Substitutions in a minibinder against a Tc1-like transposase domain

A site built largely from strands and loops presents nonpolar side chains alongside polar backbone groups. The chemical problem is to cover the former without leaving the latter stripped of water and short of partners. Here a helical minibinder of 69 residues faces such a site on a Tc1-like transposase DDE domain-containing protein from Cyanophyceae. All structures and changes in binding below are computed, not measured.

Target sequence: MQAVSPENLIFIDEAGVNISLIRRLARATKGQRAHGTRPQKRSKNVSVIGAIGLKGIITKYSLLGATDGLTFEAFISQNLVPQLWEGACVVMDNCSIHKGGEIEKLIEAAGAKVIYLPPYSPDFSPIENCWSKIKSILRSIGARNYPDLAQAIEAAFKKVSLNDIRNWFTHCCYCTSLD

Starting binder: SMSMKELKAYFDRKFEAGRDEPPNDVWASAHKDAMDYYKAHPDNPDFQSDEAKREMFRYLFRLILKQVA

Folding the sequences together gives this model.
């Protein structure tokens, strides 16, 4: 039996993103930026769950706050499983929220398999490169509220091309150059 | 100490012997064996560079991709 081809690999990961705050009253002075100013208000991160493969952005989901095991299971059952195909291979890091027994059952019932990356393997996860591009785009947009951030996230994902994903897979050594 | 070729052959045998075990258990055990081997042989330059570690990871990952196929 041949190994799973790269076209069947799906990488899943989570990233935290946040709104950009513009300080209207804060001014840089000679070496003193926040001298005597109030502390900057902290805002909650938005969690983004993404799934990518050589076919493109397979699915994504975002929520205000942190991801937990029940939220991840719902993402798998509602967002990922409808997009799976026979012979797909889902690859995720080895964190506890990814390892619920129902998650593997849901994926396997769709004819797919699960592989867990060992700890400290970011160089082997193309979705890390995707997060870098997404975050760069979000910094350029500079969304100042959560509705604008949600729109910015959608726009950023639309800028991820099939060529981007192939280059990231190649950089992570999952496929070879087409040349 | 083993050469890169000999270590790859060891892992070929490990995955064959584990073909009836859960694939992620075989994979986790293999990754641990590789890390333990690197620690036990700090003077062997074949395994201390990032390039060599990436090559072994790629080899082990191809083995798990064959086993889950």
């Amino acid at each position: 039996m041949q190994a799973v081809s790269p076209e069947n690999l799906i990488f899943i990961d989570e990233a935290g993103v946040n709104i950009s705050l513009i300080r209207r009253l804060a001014r840089a002075t000679k070496g003193q930026r926040a001298h005597g100013t109030r502390p900057q208000k902290r805002s909650k991160n938005v969690s983004v769950i993404g799934a990518i493969g050589l076919k493109g952005i397979i699915t994504k989901y975002s929520l205000l706050g942190a991801t937990d095991g029940l939220t991840f299971e719902a993402f798998i059952s509602q967002n990922l499983v409808p997009q799976l195909w026979e012979g797909a291979c889902v690859v995720m890091d080895n964190c506890s929220i990814h390892k619920g027994g129902e998650i593997e059952k849901l994926i396997e019932a769709a004819g797919a398999k699960v592989i867990y990356l060992p700890p400290y393997s970011p160089d082997f996860s193309p979705i890390e490169n995707c997060w870098s591009k997404i975050k760069s785009i979000l910094r350029s947009i500079g969304a100042r509220n959560y509705p604008d951030l949600a729109q910015a996230i959608e726009a950023a994902f639309k800028k991820v091309s099939l060529n981007d994903i192939r280059n990231w897979f190649t950089h992570c050594c999952y496929c070879t150059s087409l040349d | 100490s083993m050469s890169m070729k000999e270590l790859k052959a060891y892992f070929d045998r490990k995955f064959e012997a584990g073909r009836d075990e859960p694939p992620n258990d075989v994979w986790a055990s293999a990754h641990k064996d590789a890390m333990d081997y690197y620690k036990a042989h700090p003077d062997n330059p074949d395994f201390q560079s990032d390039e060599a570690k990436r090559e072994m990871f790629r080899y082990l990952f191809r083995l798990i991709l064959k086993q889950v196929a």

Each step makes substitutions in the parent, the best binder so far, and is compared with it.

1. Problem: Can N to R at position 24, with K to E at position 66, be regarded as beneficial? Solution: No, the pair is predicted to be highly detrimental. In the parent, binder N24 hydrogen-bonds to the backbone of target V114 and Y116, while binder K66 rests against target A3. The variant has no reliable placement on the target. Arginine may be too long to replace asparagine against the strand, but this step cannot separate the substitutions. The starting binder remains the parent.

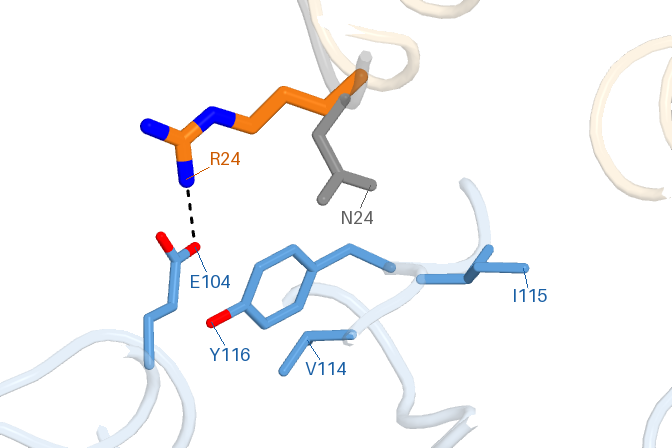
N to R at position 24 near target V114, I115 and Y116, with the old side chain gray, the new one orange and target residues blue. These views use one predicted model apiece and draw its polar contacts as dashes; some don't hold up in repeat predictions, and the text doesn't count them.

2. Problem: Is N to D at position 24, with F to Y at position 57, predicted to improve on the parent? Solution: No, it is a large step backward and is dropped. Again no dependable pose emerges to compare with binder N24's backbone bonds or F57's packing on target P118 and F124. Aspartate has asparagine's shape but is charged and lacks its hydrogen-bond donor, which may matter beside backbone carbonyls.

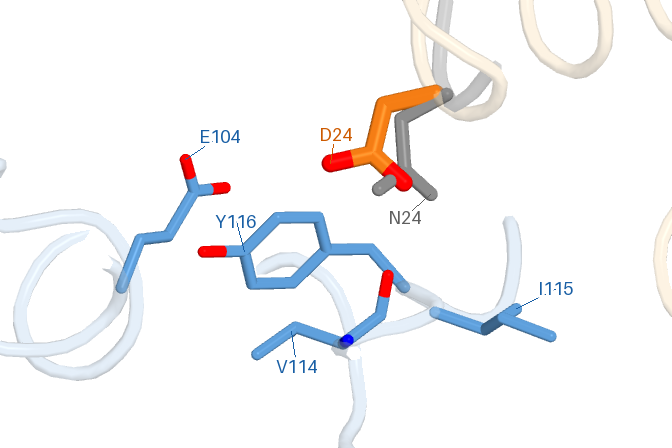
N to D at position 24, overlaid on the earlier design's pose, with target E104, V114, I115 and Y116.

3. Problem: Is F to Y at position 57, with K to E at position 66, favourable? Solution: No, it is predicted to be unfavourable, and the parent stays. Binder Y57 keeps target F124 but loses P118, while binder E66 touches target M1 as well as A3. Each substitution appeared in an earlier pair, yet together they still yield a pose. This suggests that replacing binder N24 drives the larger losses in steps 1 and 2.

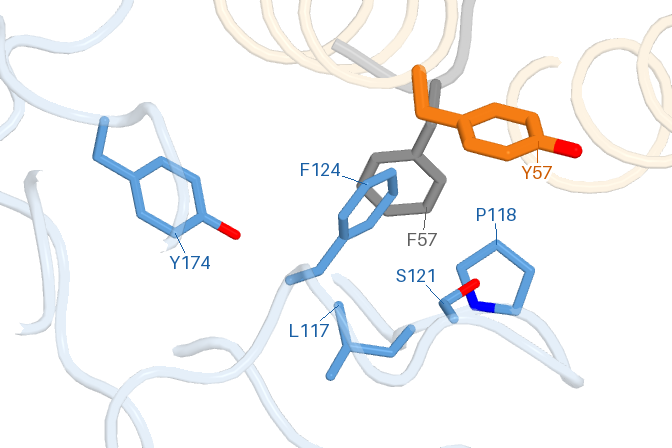
F to Y at position 57, with target L117, P118, S121, F124 and Y174.

4. Problem: What is the verdict on R to K at position 54? Solution: Beneficial, by prediction, and the variant becomes the parent. Binder R54 packs against target F124 and hydrogen-bonds to the backbone of target H171. Lysine keeps the packing but does not show the bond in this model, so the contacts do not explain the gain.

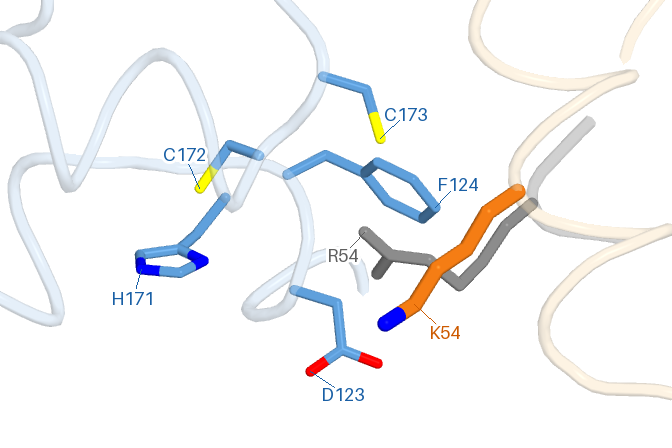
R to K at position 54, with target D123, F124, H171 and C173.

5. Problem: Would A to H at position 28, with H to F at position 31, bind better or worse? Solution: Better, as modelled, and both are carried forward. Binder A28 has no lasting contact, whereas H28 lies against target N94 and Y116 through P119 and hydrogen-bonds to the backbone of Y116 and L117. Binder F31 takes over histidine's contact with target P118. The pose shifts: binder K53 gains a salt bridge to target D123, and binder N24 loses its bond to target V114. Histidine's combination of flat ring and polar nitrogens plausibly suits this spot, though neither substitution is tested alone.

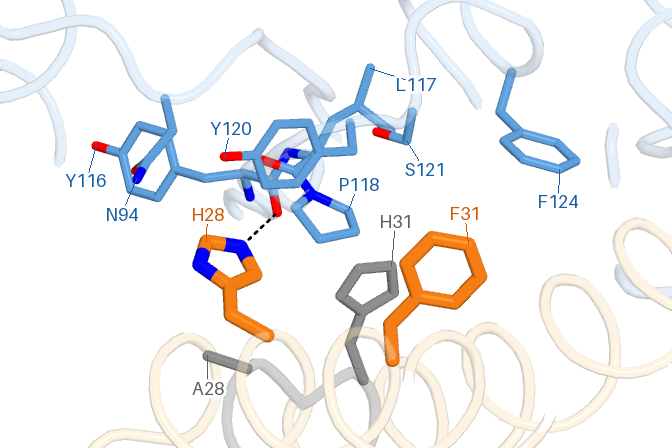
A to H at position 28 and H to F at position 31, with target N94, Y116, L117, P118 and F124.

6. Problem: Can W to F at position 27, with V to I at position 68, be regarded as beneficial? Solution: Yes, the pair is predicted to help and enters the parent. Binder F27 keeps target I115 and P118 but gives up tryptophan's contact with L117 and its bond to the Y116 backbone. Binder I68 reaches target K113 in addition to I115, and binder N24 regains its bond to target V114. A better fit along the strand may outweigh the lost bond, but the credit cannot be divided.

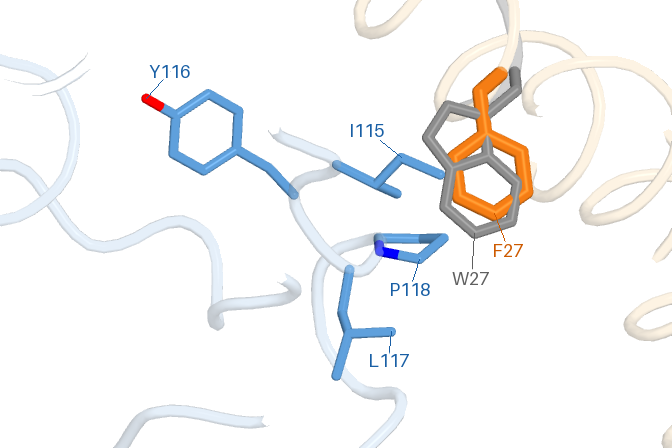
W to F at position 27, with target I115, Y116, L117 and P118.

7. Problem: Is F to Q at position 57 predicted to be an improvement? Solution: No, it is a long way backward, and F57 stays. In the parent, this binder ring now packs among target L117, P118, F124, C173 and Y174. Glutamine retains only F124, and the pose moves. With no other substitution involved, the likely reason is that a flexible, polar side chain cannot fill this largely nonpolar patch.

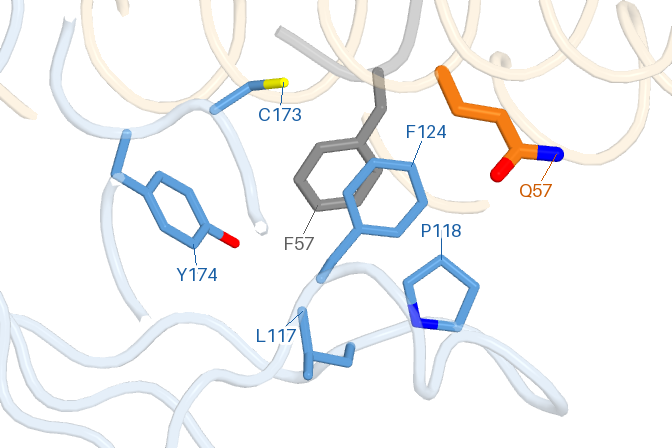
F to Q at position 57, with target L117, P118, F124, C173 and Y174.

8. Problem: Is H to W at position 28, with F to T at position 31, favourable? Solution: No, it is predicted to be strongly unfavourable and is set aside. Binder W28 reaches target P119 and keeps the bond to the Y116 backbone, but loses histidine's bond to L117 and its packing on Y116. Binder T31 still touches target P118, though threonine offers less surface than phenylalanine. Either the bulkier ring at 28 or the smaller group at 31 could be responsible.

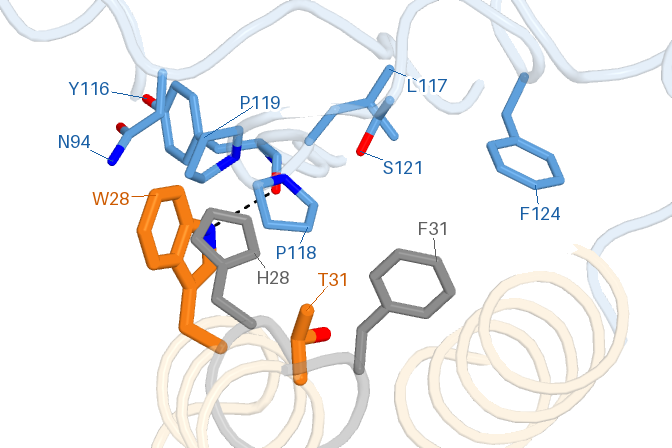
H to W at position 28 and F to T at position 31, with target N94, Y116, L117, P118 and P119.

9. Problem: What is the verdict on N to S at position 24, with F to V at position 57? Solution: Very detrimental in the prediction, so the parent stands. Binder S24 keeps the bond to target Y116 but loses the bond to V114 and the contact with I115. Binder V57 retains only target F124 from the ring's patch. Both side chains are probably too short, although their effects are not separated.

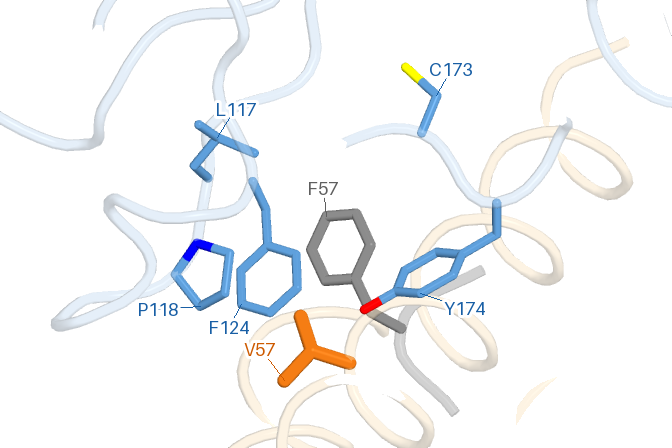
F to V at position 57, with target L117, P118, F124, C173 and Y174.

10. Problem: Would K to R at position 53, with K to I at position 54, bind better or worse? Solution: Neither; predicted binding is about the same, and the lysines stay. Binder R53 preserves the salt bridge to target D123 and the contact with F124. Binder I54 keeps target F124 and adds C173, while losing the H171 backbone bond that K54 makes in the present parent. Extra packing may offset that loss.

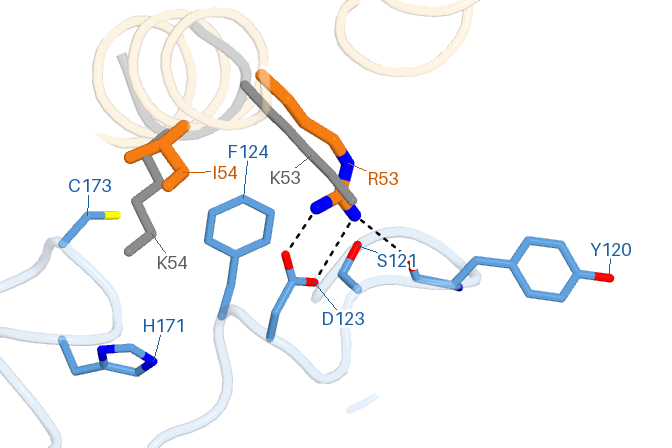
K to R at position 53 and K to I at position 54, with target D123, F124, H171 and C173.

11. Problem: Can F to L at position 57, with R to E at position 58, be regarded as beneficial? Solution: No, the expected effect is severely detrimental, and neither is kept. The pose shifts, and binder L57 touches target P118, S121 and F124 but not L117, C173 or Y174. Binder E58 keeps arginine's contact with target C173 and adds F124. Leucine seems unable to span the ring's patch, though the charge reversal may also contribute.

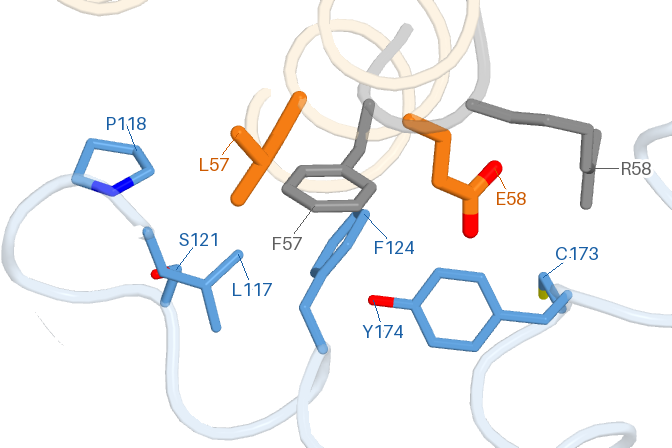
F to L at position 57 and R to E at position 58, with target L117, P118, S121, F124, C173 and Y174.

12. Problem: Is F to D at position 61 predicted to improve on the parent? Solution: No, it is a major setback, and F61 stays. This binder ring sits among target L9, V91, I115 and Y174, and with aspartate no trustworthy pose is found. The substitution probably both empties a hydrophobic pocket and places a charge where little can stabilize it.

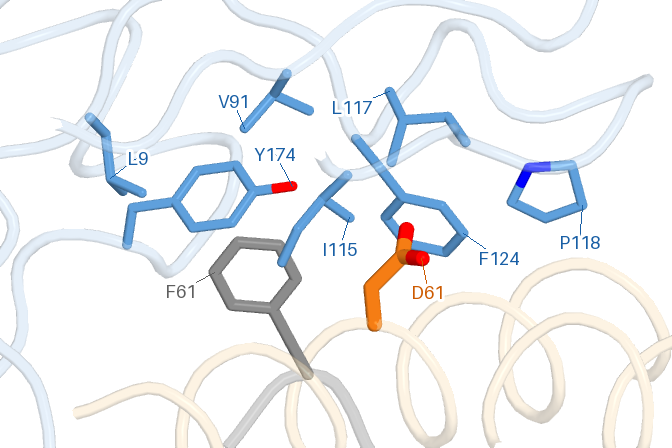
F to D at position 61, with target L9, V91, I115 and Y174.

13. Problem: Is K to L at position 53, with L to Y at position 65, favourable? Solution: It is predicted to be neutral, and the parent is unchanged. Binder L53 loses the salt bridge to target D123 and only grazes F124. Binder Y65 keeps leucine's contacts with target V4, C89 and I115 and adds L9. Either the salt bridge is worth little or the added packing compensates.

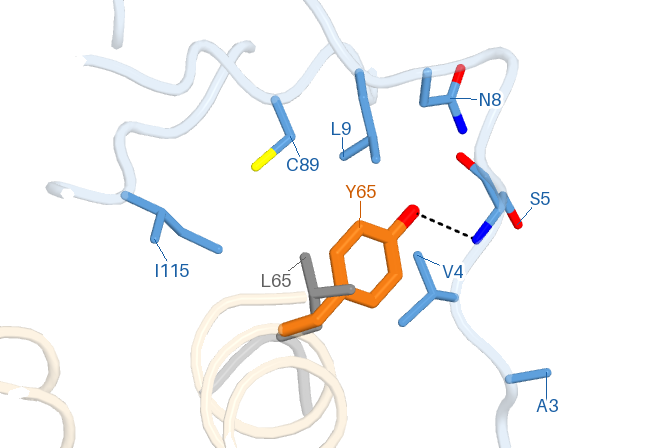
L to Y at position 65, with target V4, L9, C89 and I115.

14. Problem: What is the verdict on K to Q at position 53, with F to E at position 57? Solution: Detrimental, as computed, and the pair is dropped. Binder Q53 makes no persistent contact, and in a shifted pose binder K54 takes over the salt bridge to target D123. Binder E57 holds only target F124, again suggesting an unfilled patch. The contacts do not explain why the loss is milder than in step 7.

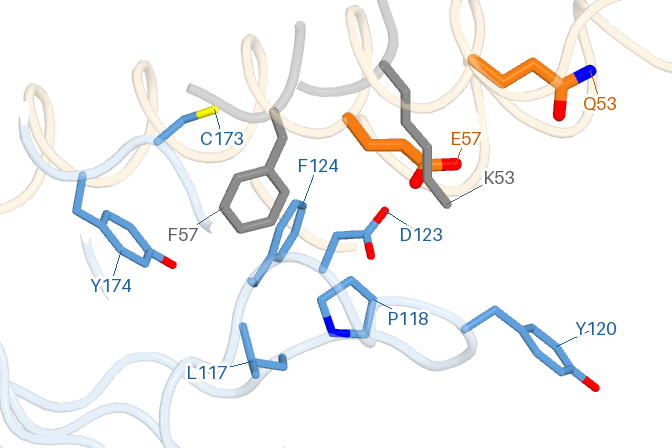
F to E at position 57 and K to Q at position 53, with target L117, P118, D123, F124 and Y174.

15. Problem: Would R to M at position 58, with I to Y at position 64, bind better or worse? Solution: Worse, by prediction, so the parent is kept. Binder M58 adds target Y174 to arginine's contact with C173, and binder Y64 meets target I115 as isoleucine does. However, binder N24 loses its backbone bonds to target V114 and Y116 and its contact with I115. Packing gained locally may come at the cost of fit along the strand.

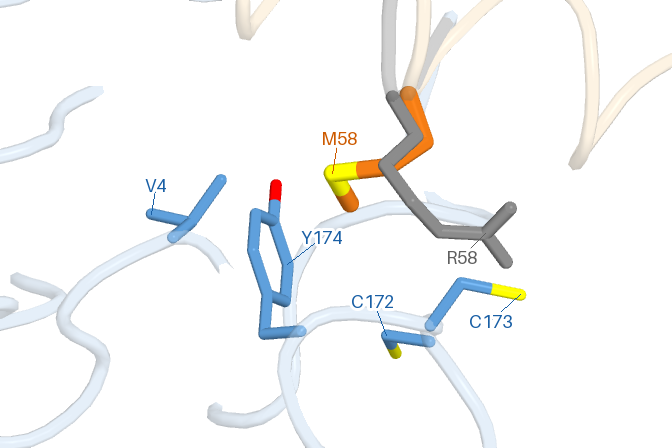
R to M at position 58, with target V4, C172, C173 and Y174.

16. Problem: Can R to K at position 58, with I to M at position 64, be regarded as beneficial? Solution: No, it is predicted to be detrimental and is not adopted. Binder K58 scarcely reaches target C173, while binder M64 maintains contact with target I115. Binder N24 again loses its bond to target V114 and its contact with I115. Isoleucine at 64 may help seat the binder, but position 58 changes in both of these steps too.

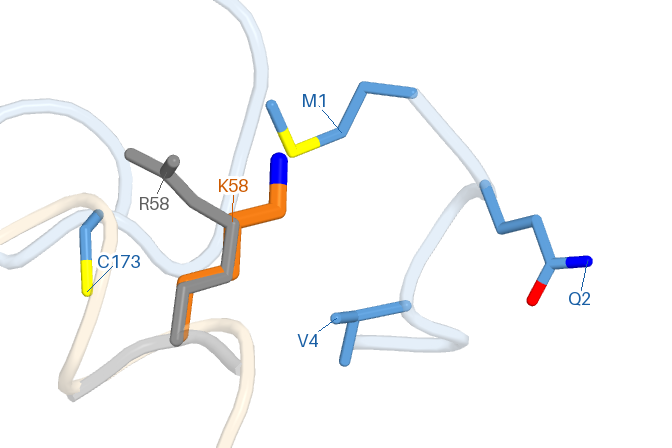
R to K at position 58, with target M1, Q2, V4 and C173.

The best design is the one from step 6, predicted to bind far better than the start. It carries W to F at position 27, A to H at 28, H to F at 31, R to K at 54 and V to I at 68.

Final binder: SMSMKELKAYFDRKFEAGRDEPPNDVFHSAFKDAMDYYKAHPDNPDFQSDEAKKEMFRYLFRLILKQIA

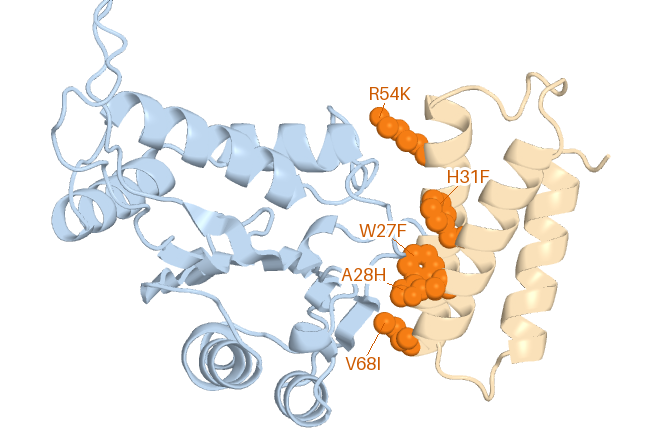
The final complex, with the target pale blue, the binder pale orange and side chains that differ from the start as orange spheres.

For this target, the predictions favour hydrophobic packing beside well-matched backbone hydrogen bonds. The clearest preferences are for binder F57 on the patch around target P118 and F124, and binder F61 among target L9, V91, I115 and Y174. Binder N24 and H28 supply compact polar groups to the target backbone from V114 to L117. Around them, the favoured design places F27 and F31 on target P118, I64, L65 and I68 on target I115, and R58 on target C173, although these are tested only in pairs. Binder positions 53, 54 and 65 appear more tolerant, with lysine preferred to arginine at 54. The predictions argue against smaller or more polar side chains at 57, a negative charge at 61, and substitutions that disturb the backbone bonds from 24 and 28.